User: The target is a HesB/YadR/YfhF-family protein, with this sequence: MLTMTDNAVLVIRDLANQQDVAEDGGVRIAADADAGSLTVELVPEPEQGDHVVDNQGARIFLDPDAAELLGDASVDATVDDEGIIQFGFTEQQ

The starting design is a 90-residue minibinder: HETRKERIERKLAELNRLLAGQELPPPKDGLKHYLVSASAEEDENGIVVIFISYSNASLVPAKTEEERAARRRYLELFREIFAIAREPPQ

Where on the target does it sit?

Expert: The binder's first strand pairs with the target strand around Val40, and its second with the target strand from Ile85 to Phe89. Its second helix runs past target Gly36, Ser37 and Leu69. The structures and outcomes here are all predictions, untested by experiment.

User: The start is our working design. On its second strand, Val48 grazes target Phe89, Thr90 and Glu91, and Ile50 makes a backbone hydrogen bond with that phenylalanine. Which way does binding move with histidine in place of Val48 and tyrosine in place of Ile50?

Expert: Sharply downward, by prediction. The binder has no reliable placement, so contacts cannot explain the loss, and neither swap can be blamed alone. Both are dropped.

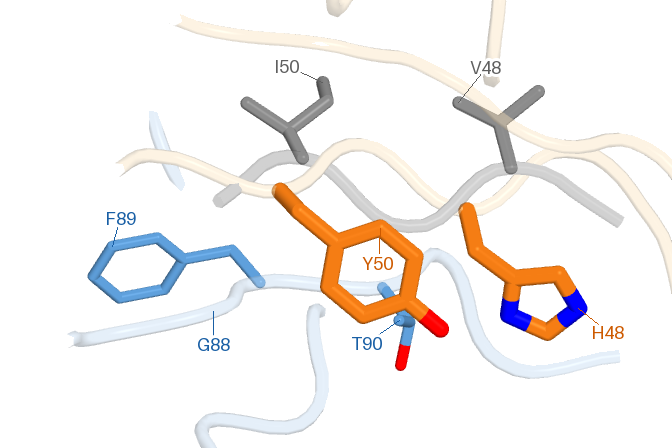
Binder His48 and Tyr50 near target Gly88, Phe89 and Thr90, with old side chains gray, new ones orange and target residues blue. Dashes in these pictures mark polar contacts in a single prediction; the text counts only contacts that most of the models share.

User: Binder Ser55, on the same strand, has no lasting target contact. Does isoleucine in place of Ser55 disrupt the association?

Expert: Yes, the predicted disruption is severe, and serine stays. No dependable bound arrangement emerges. A bulkier, branched side chain may not fit here, though no contacts confirm that.

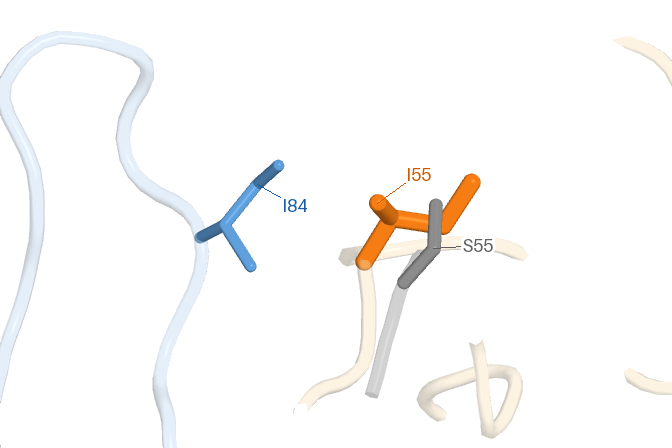
Isoleucine in place of binder Ser55, with target Ile84.

User: Tyr74, on the binder's second helix, just brushes target Gly36 and Ser37. Suppose arginine stands in place of Tyr74. Is this a poorer binder?

Expert: No, it is predicted to be a far better one, and Arg74 joins the working design. It hydrogen-bonds to the backbone of target Ala35 and Gly36 and rests against the glycine, while binder Phe78 gains contact with target Ser37. Arginine's reach and hydrogen-bond donors probably suit the backbone carbonyls there.

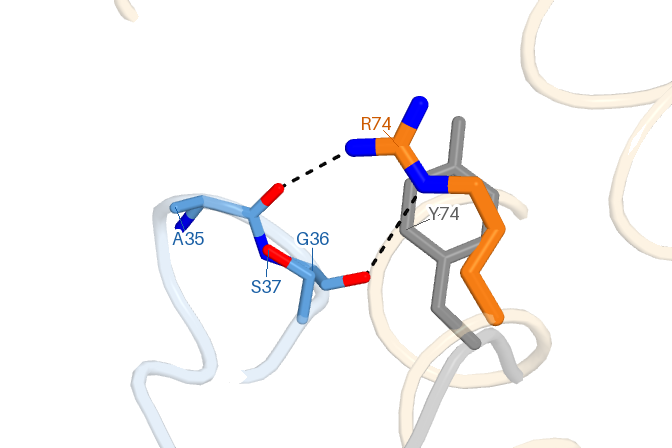
Arginine in place of binder Tyr74, with target Ala35, Gly36 and Ser37.

User: Binder Leu31, in a loop, touches target Gln19 and shares a backbone hydrogen bond with target Leu42. Binder Phe78, in the second helix, meets target Ser37. Do tyrosine in place of Leu31 and glutamine in place of Phe78 strengthen or weaken the complex?

Expert: Neither, as modelled, so they are not kept. Tyr31 adds packing against target Leu42, and Gln78 bonds to the backbone of target Gly36 and Leu38. Binder Arg74 loses its hold on that glycine, so gains and losses may cancel.

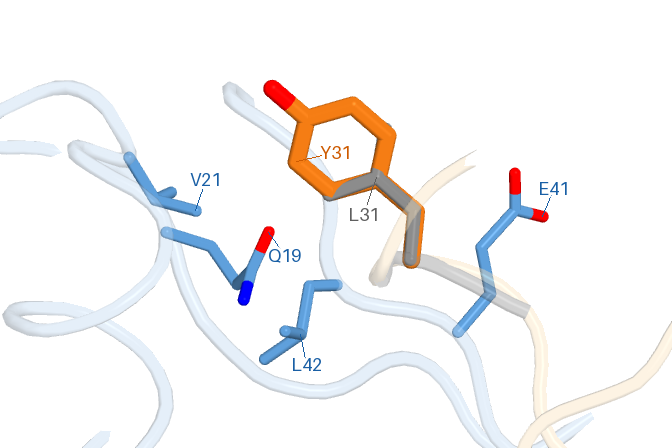
Tyrosine in place of binder Leu31, with target Gln19 and Leu42.

User: On the binder's second strand, Tyr54 lies against target Leu38, Thr39, Val40 and Phe87, and hydrogen-bonds to that leucine's backbone. On its second helix, Leu75 touches target Ala31, Ala33 and Ser37. Where does binding go with phenylalanine in place of Tyr54 and isoleucine in place of Leu75?

Expert: Nowhere; predicted binding stays flat, and the working design stands. Phe54 loses the side-chain hydrogen bond but keeps the packing, while Ile75 meets target Ala33, Gly36 and Ser37. The ring at 54 may matter more than its hydroxyl.

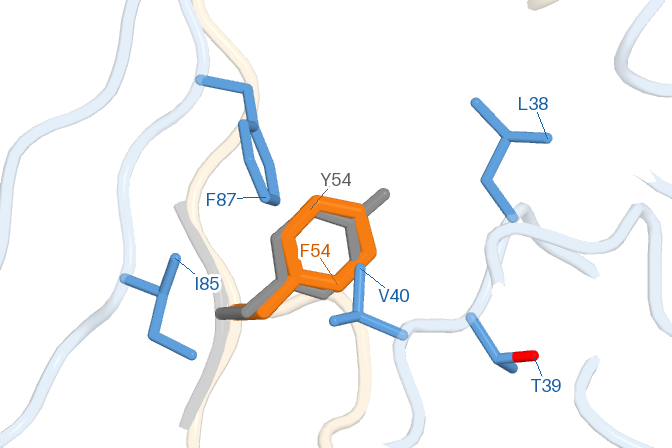
Phenylalanine in place of binder Tyr54, with target Leu38, Val40 and Phe87.

User: In the binder's second strand, Val49 contacts target Gly88 and Thr90, while Ile52 pairs with target Phe87 and touches target Phe89. Do threonine in place of Val49 and leucine in place of Ile52 disrupt the association?

Expert: No, they are predicted to promote it, and both enter the working design. Thr49 hydrogen-bonds to target Thr90, and Leu52 keeps isoleucine's contacts. The added hydroxyl or a better-fitting leucine could be responsible; this design does not separate them.

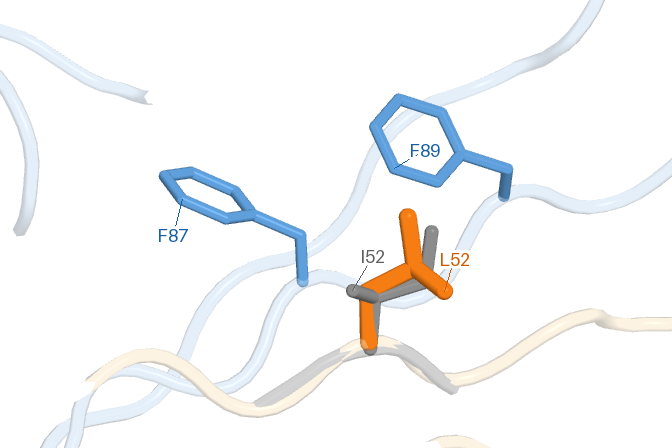
Leucine in place of binder Ile52, with target Phe87 and Phe89.

User: Arg86, on the binder's second helix, bonds to the backbone of target Glu68, Leu69 and Leu70 and forms a salt bridge with target Glu91. With glutamate in place of Arg86, is the binder poorer?

Expert: No, it is expected to be about as good, and arginine stays. Glu86 loses those bonds and puts a like charge beside target Glu91. The contacts do not explain this tolerance.

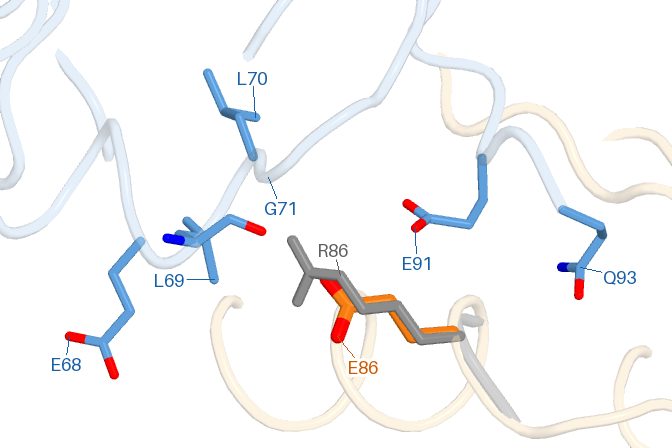
Glutamate in place of binder Arg86, with target Leu69, Leu70 and Glu91.

User: Does glycine in place of Arg86, removing that same bonded side chain, strengthen or weaken the complex?

Expert: Neither, by prediction, and it is not adopted. Gly86 hardly reaches target Glu91. Perhaps arginine's bonds only just repay the cost of shedding water and immobilizing a long side chain.

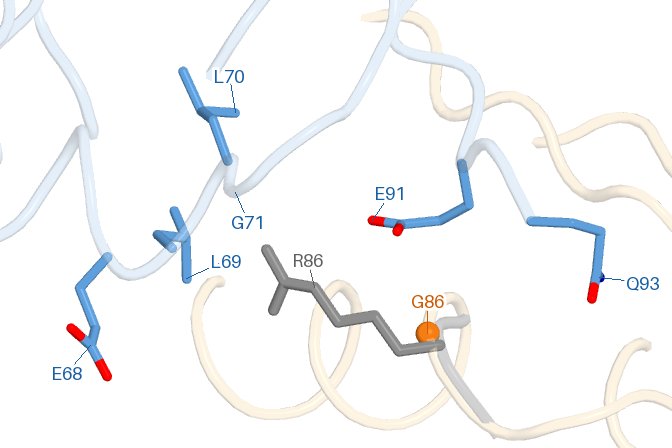
Glycine in place of binder Arg86, with target Leu69, Leu70 and Glu91.

User: Binder Leu52 pairs with target Phe87 and leans on target Phe89. Which direction does binding take with histidine in place of Leu52?

Expert: Downward, as computed, so leucine remains. His52 keeps both contacts, so the cause is probably chemical: a polar ring may suit this greasy patch less well than leucine does.

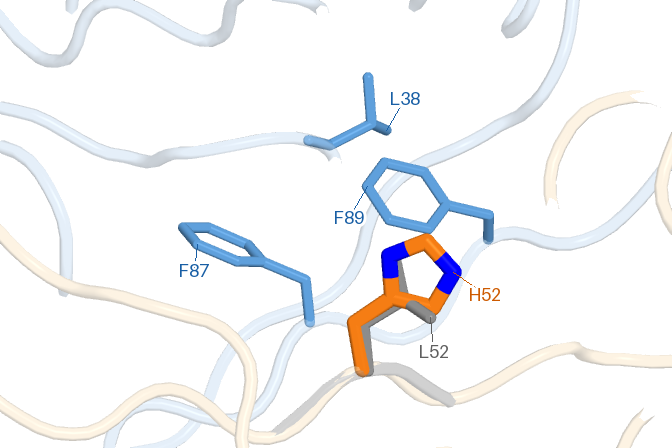
Histidine in place of binder Leu52, with target Leu38, Phe87 and Phe89.

User: Binder Leu31 still touches target Gln19 and pairs with target Leu42. Does arginine in place of Leu31 disrupt the association?

Expert: No, predicted association is unaffected, and leucine stays. Arg31 adds a hydrogen bond to the backbone of target Gln19 and packing against target Leu42. Leucine, tyrosine and arginine all keep the backbone pairing, which may be what counts.

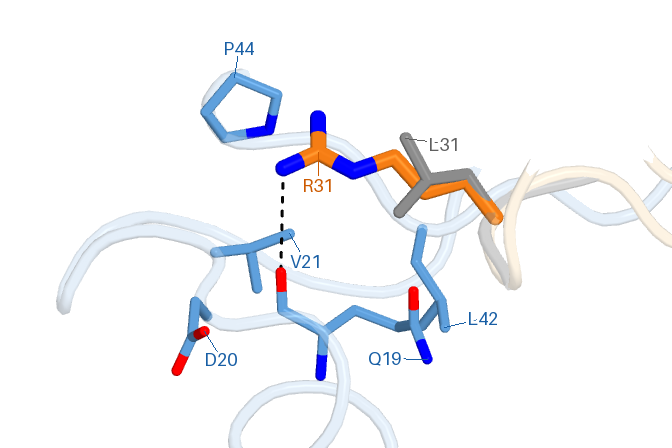
Arginine in place of binder Leu31, with target Gln19 and Leu42.

User: Suppose the binder has lysine in place of Arg86, the residue bridging the target's backbone and its Glu91. Does it become poorer?

Expert: No, it is modelled as about equal, and the working design is unchanged. Lys86 bonds to the backbone of target Glu68 and Leu69 but lacks the salt bridge, which again looks dispensable.

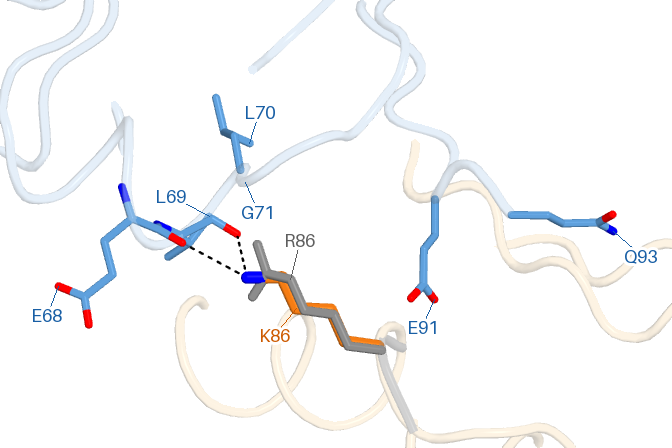
Lysine in place of binder Arg86, with target Glu68, Leu69 and Glu91.

User: Binder Leu75 now touches target Ala33, Gly36 and Ser37. Does phenylalanine in place of Leu75 strengthen or weaken the complex?

Expert: It is predicted to do neither and is set aside. Phe75 trades target Ala33 for Ala31 and adds a backbone hydrogen bond with target Gly36, which binder Arg71 stops touching. This spot seems to accept several hydrophobic shapes.

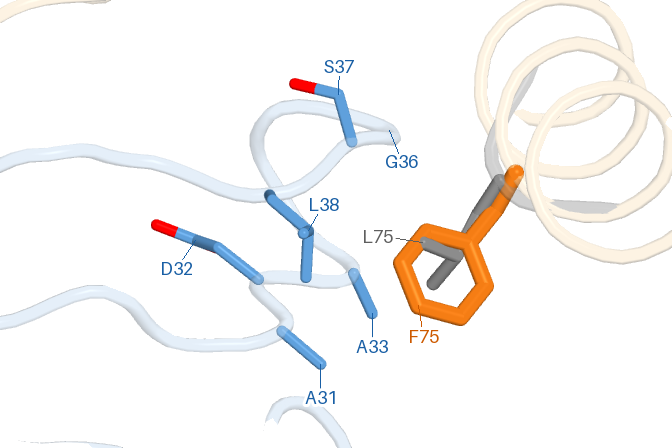
Phenylalanine in place of binder Leu75, with target Ala31, Gly36 and Ser37.

User: Pro89, in the binder's tail, makes no consistent target contact. How does binding move with serine in place of Pro89?

Expert: Computed binding stays level, so proline remains. Ser89 only skims target Gln93 and is probably too peripheral to matter.

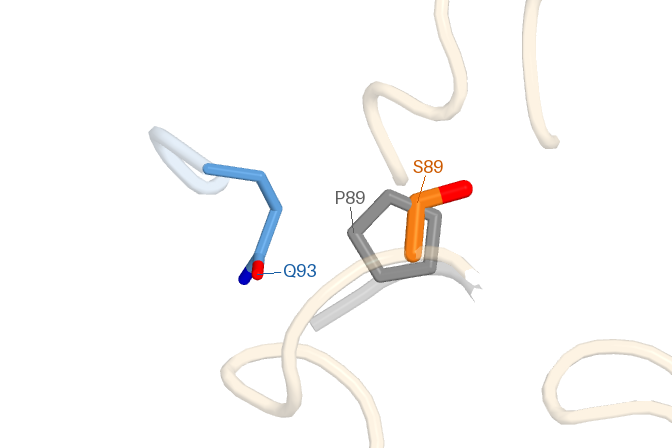
Serine in place of binder Pro89, with target Gln93.

User: Binder Phe78 now rests against target Leu38 and Leu69. Does leucine in place of Phe78 disrupt the association?

Expert: No, predicted association improves, and Leu78 joins the working design. It touches target Ser37, while binder Arg71 and Leu75 gain contacts with target Ala35 and Ala31, respectively. A smaller hydrophobic side chain may let the helix settle better. Size alone may not suffice, since glutamine brings no gain in its paired swap.

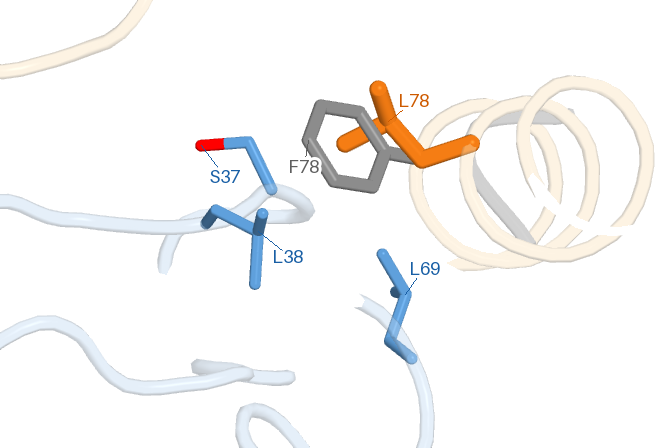
Leucine in place of binder Phe78, with target Ser37, Leu38 and Leu69.

User: Binder Val48 now pairs with the backbone of target Glu91, and Phe51, on the same binder strand, covers target Gln86 and Gly88. Suppose we have leucine in place of Val48 and valine in place of Phe51. Is the binder poorer?

Expert: No, about as good by prediction, and neither swap is kept. Leu48 loses the backbone bond, and Val51 reaches only target Gln86, suggesting that the large ring is not essential.

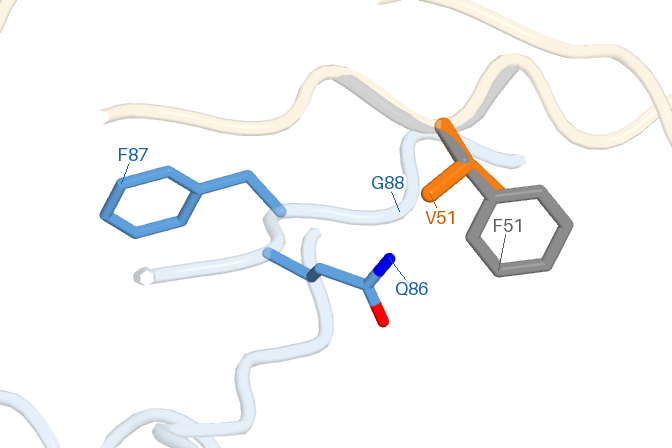
Valine in place of binder Phe51, with target Gln86, Phe87 and Gly88.

User: Binder Ile50 meets target Phe89 through its backbone alone. Does arginine in place of Ile50 strengthen or weaken the complex?

Expert: Neither, as modelled, so isoleucine stays. Arg50 adds contact with target Phe89 and a salt bridge with target Glu91, but binder Val48 and Ala85 lose touch with that glutamate, possibly offsetting the gain.

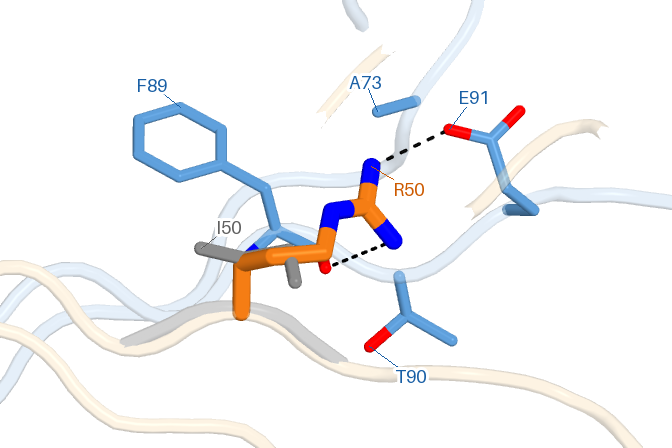
Arginine in place of binder Ile50, with target Phe89 and Glu91.

User: At that same backbone-paired position, which way does binding move with methionine in place of Ile50?

Expert: It is expected to stay flat, and the working design holds. Met50 simply keeps the bond with target Phe89, which likely matters more than which flexible side chain sits here.

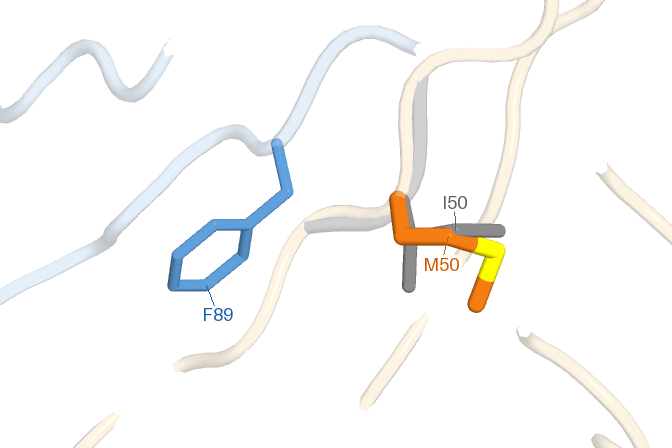
Methionine in place of binder Ile50, with target Phe89.

User: With Leu78 in the binder, its Arg86 bonds to the backbone of target Leu69 and Leu70 and still bridges to target Glu91. Does glycine in place of Arg86 disrupt the association in this setting?

Expert: No, predicted association is unaffected, and arginine is retained. Gly86 merely grazes target Glu91, and binder Ala85 loses its contact there. These interactions again appear to add little.

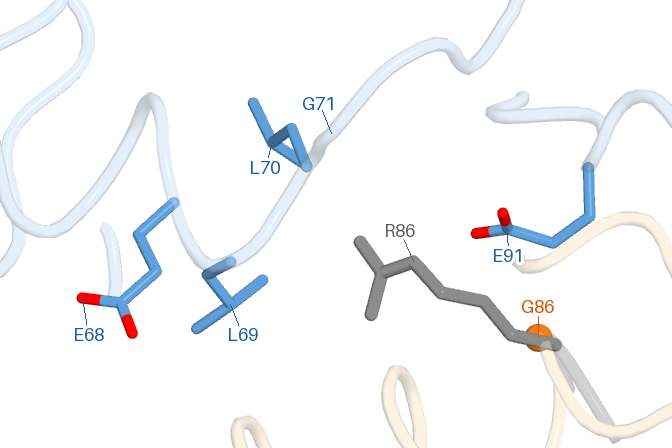
Glycine in place of binder Arg86, with target Leu69, Leu70 and Glu91.

User: Which design is best overall, and what does this target want from a binder?

Expert: The best carries Thr49, Leu52, Arg74 and Leu78, and is predicted to bind far better than the start: HETRKERIERKLAELNRLLAGQELPPPKDGLKHYLVSASAEEDENGIVTIFLSYSNASLVPAKTEEERAARRRRLELLREIFAIAREPPQ

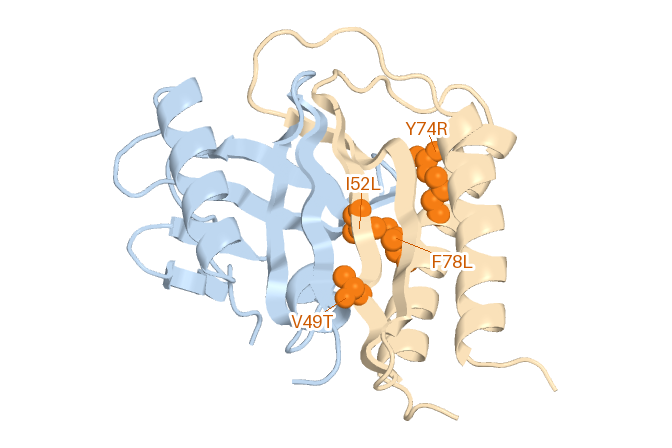
The whole final complex, with the target pale blue, the binder pale orange and side chains that differ from the start as orange spheres.

The predictions favor a binder that pairs backbones with the target through positions 31 and 33 and along 48 to 54. On that second strand, they favor an aliphatic side chain at 52 against target Phe89, with leucine there and threonine at 49 doing best as a pair. Either aromatic ring tried at 54 serves. On the helix, they favor arginine at 74, donating hydrogen bonds to the backbone of target Ala35 and Gly36, and leucine at 78 beside target Ser37.

Binder positions 31, 51, 75, 86 and 89 tolerate the swaps tried, and extra contacts or salt bridges do not by themselves improve predicted binding. The predictions disfavor histidine at 52, isoleucine at 55, and histidine at 48 combined with tyrosine at 50.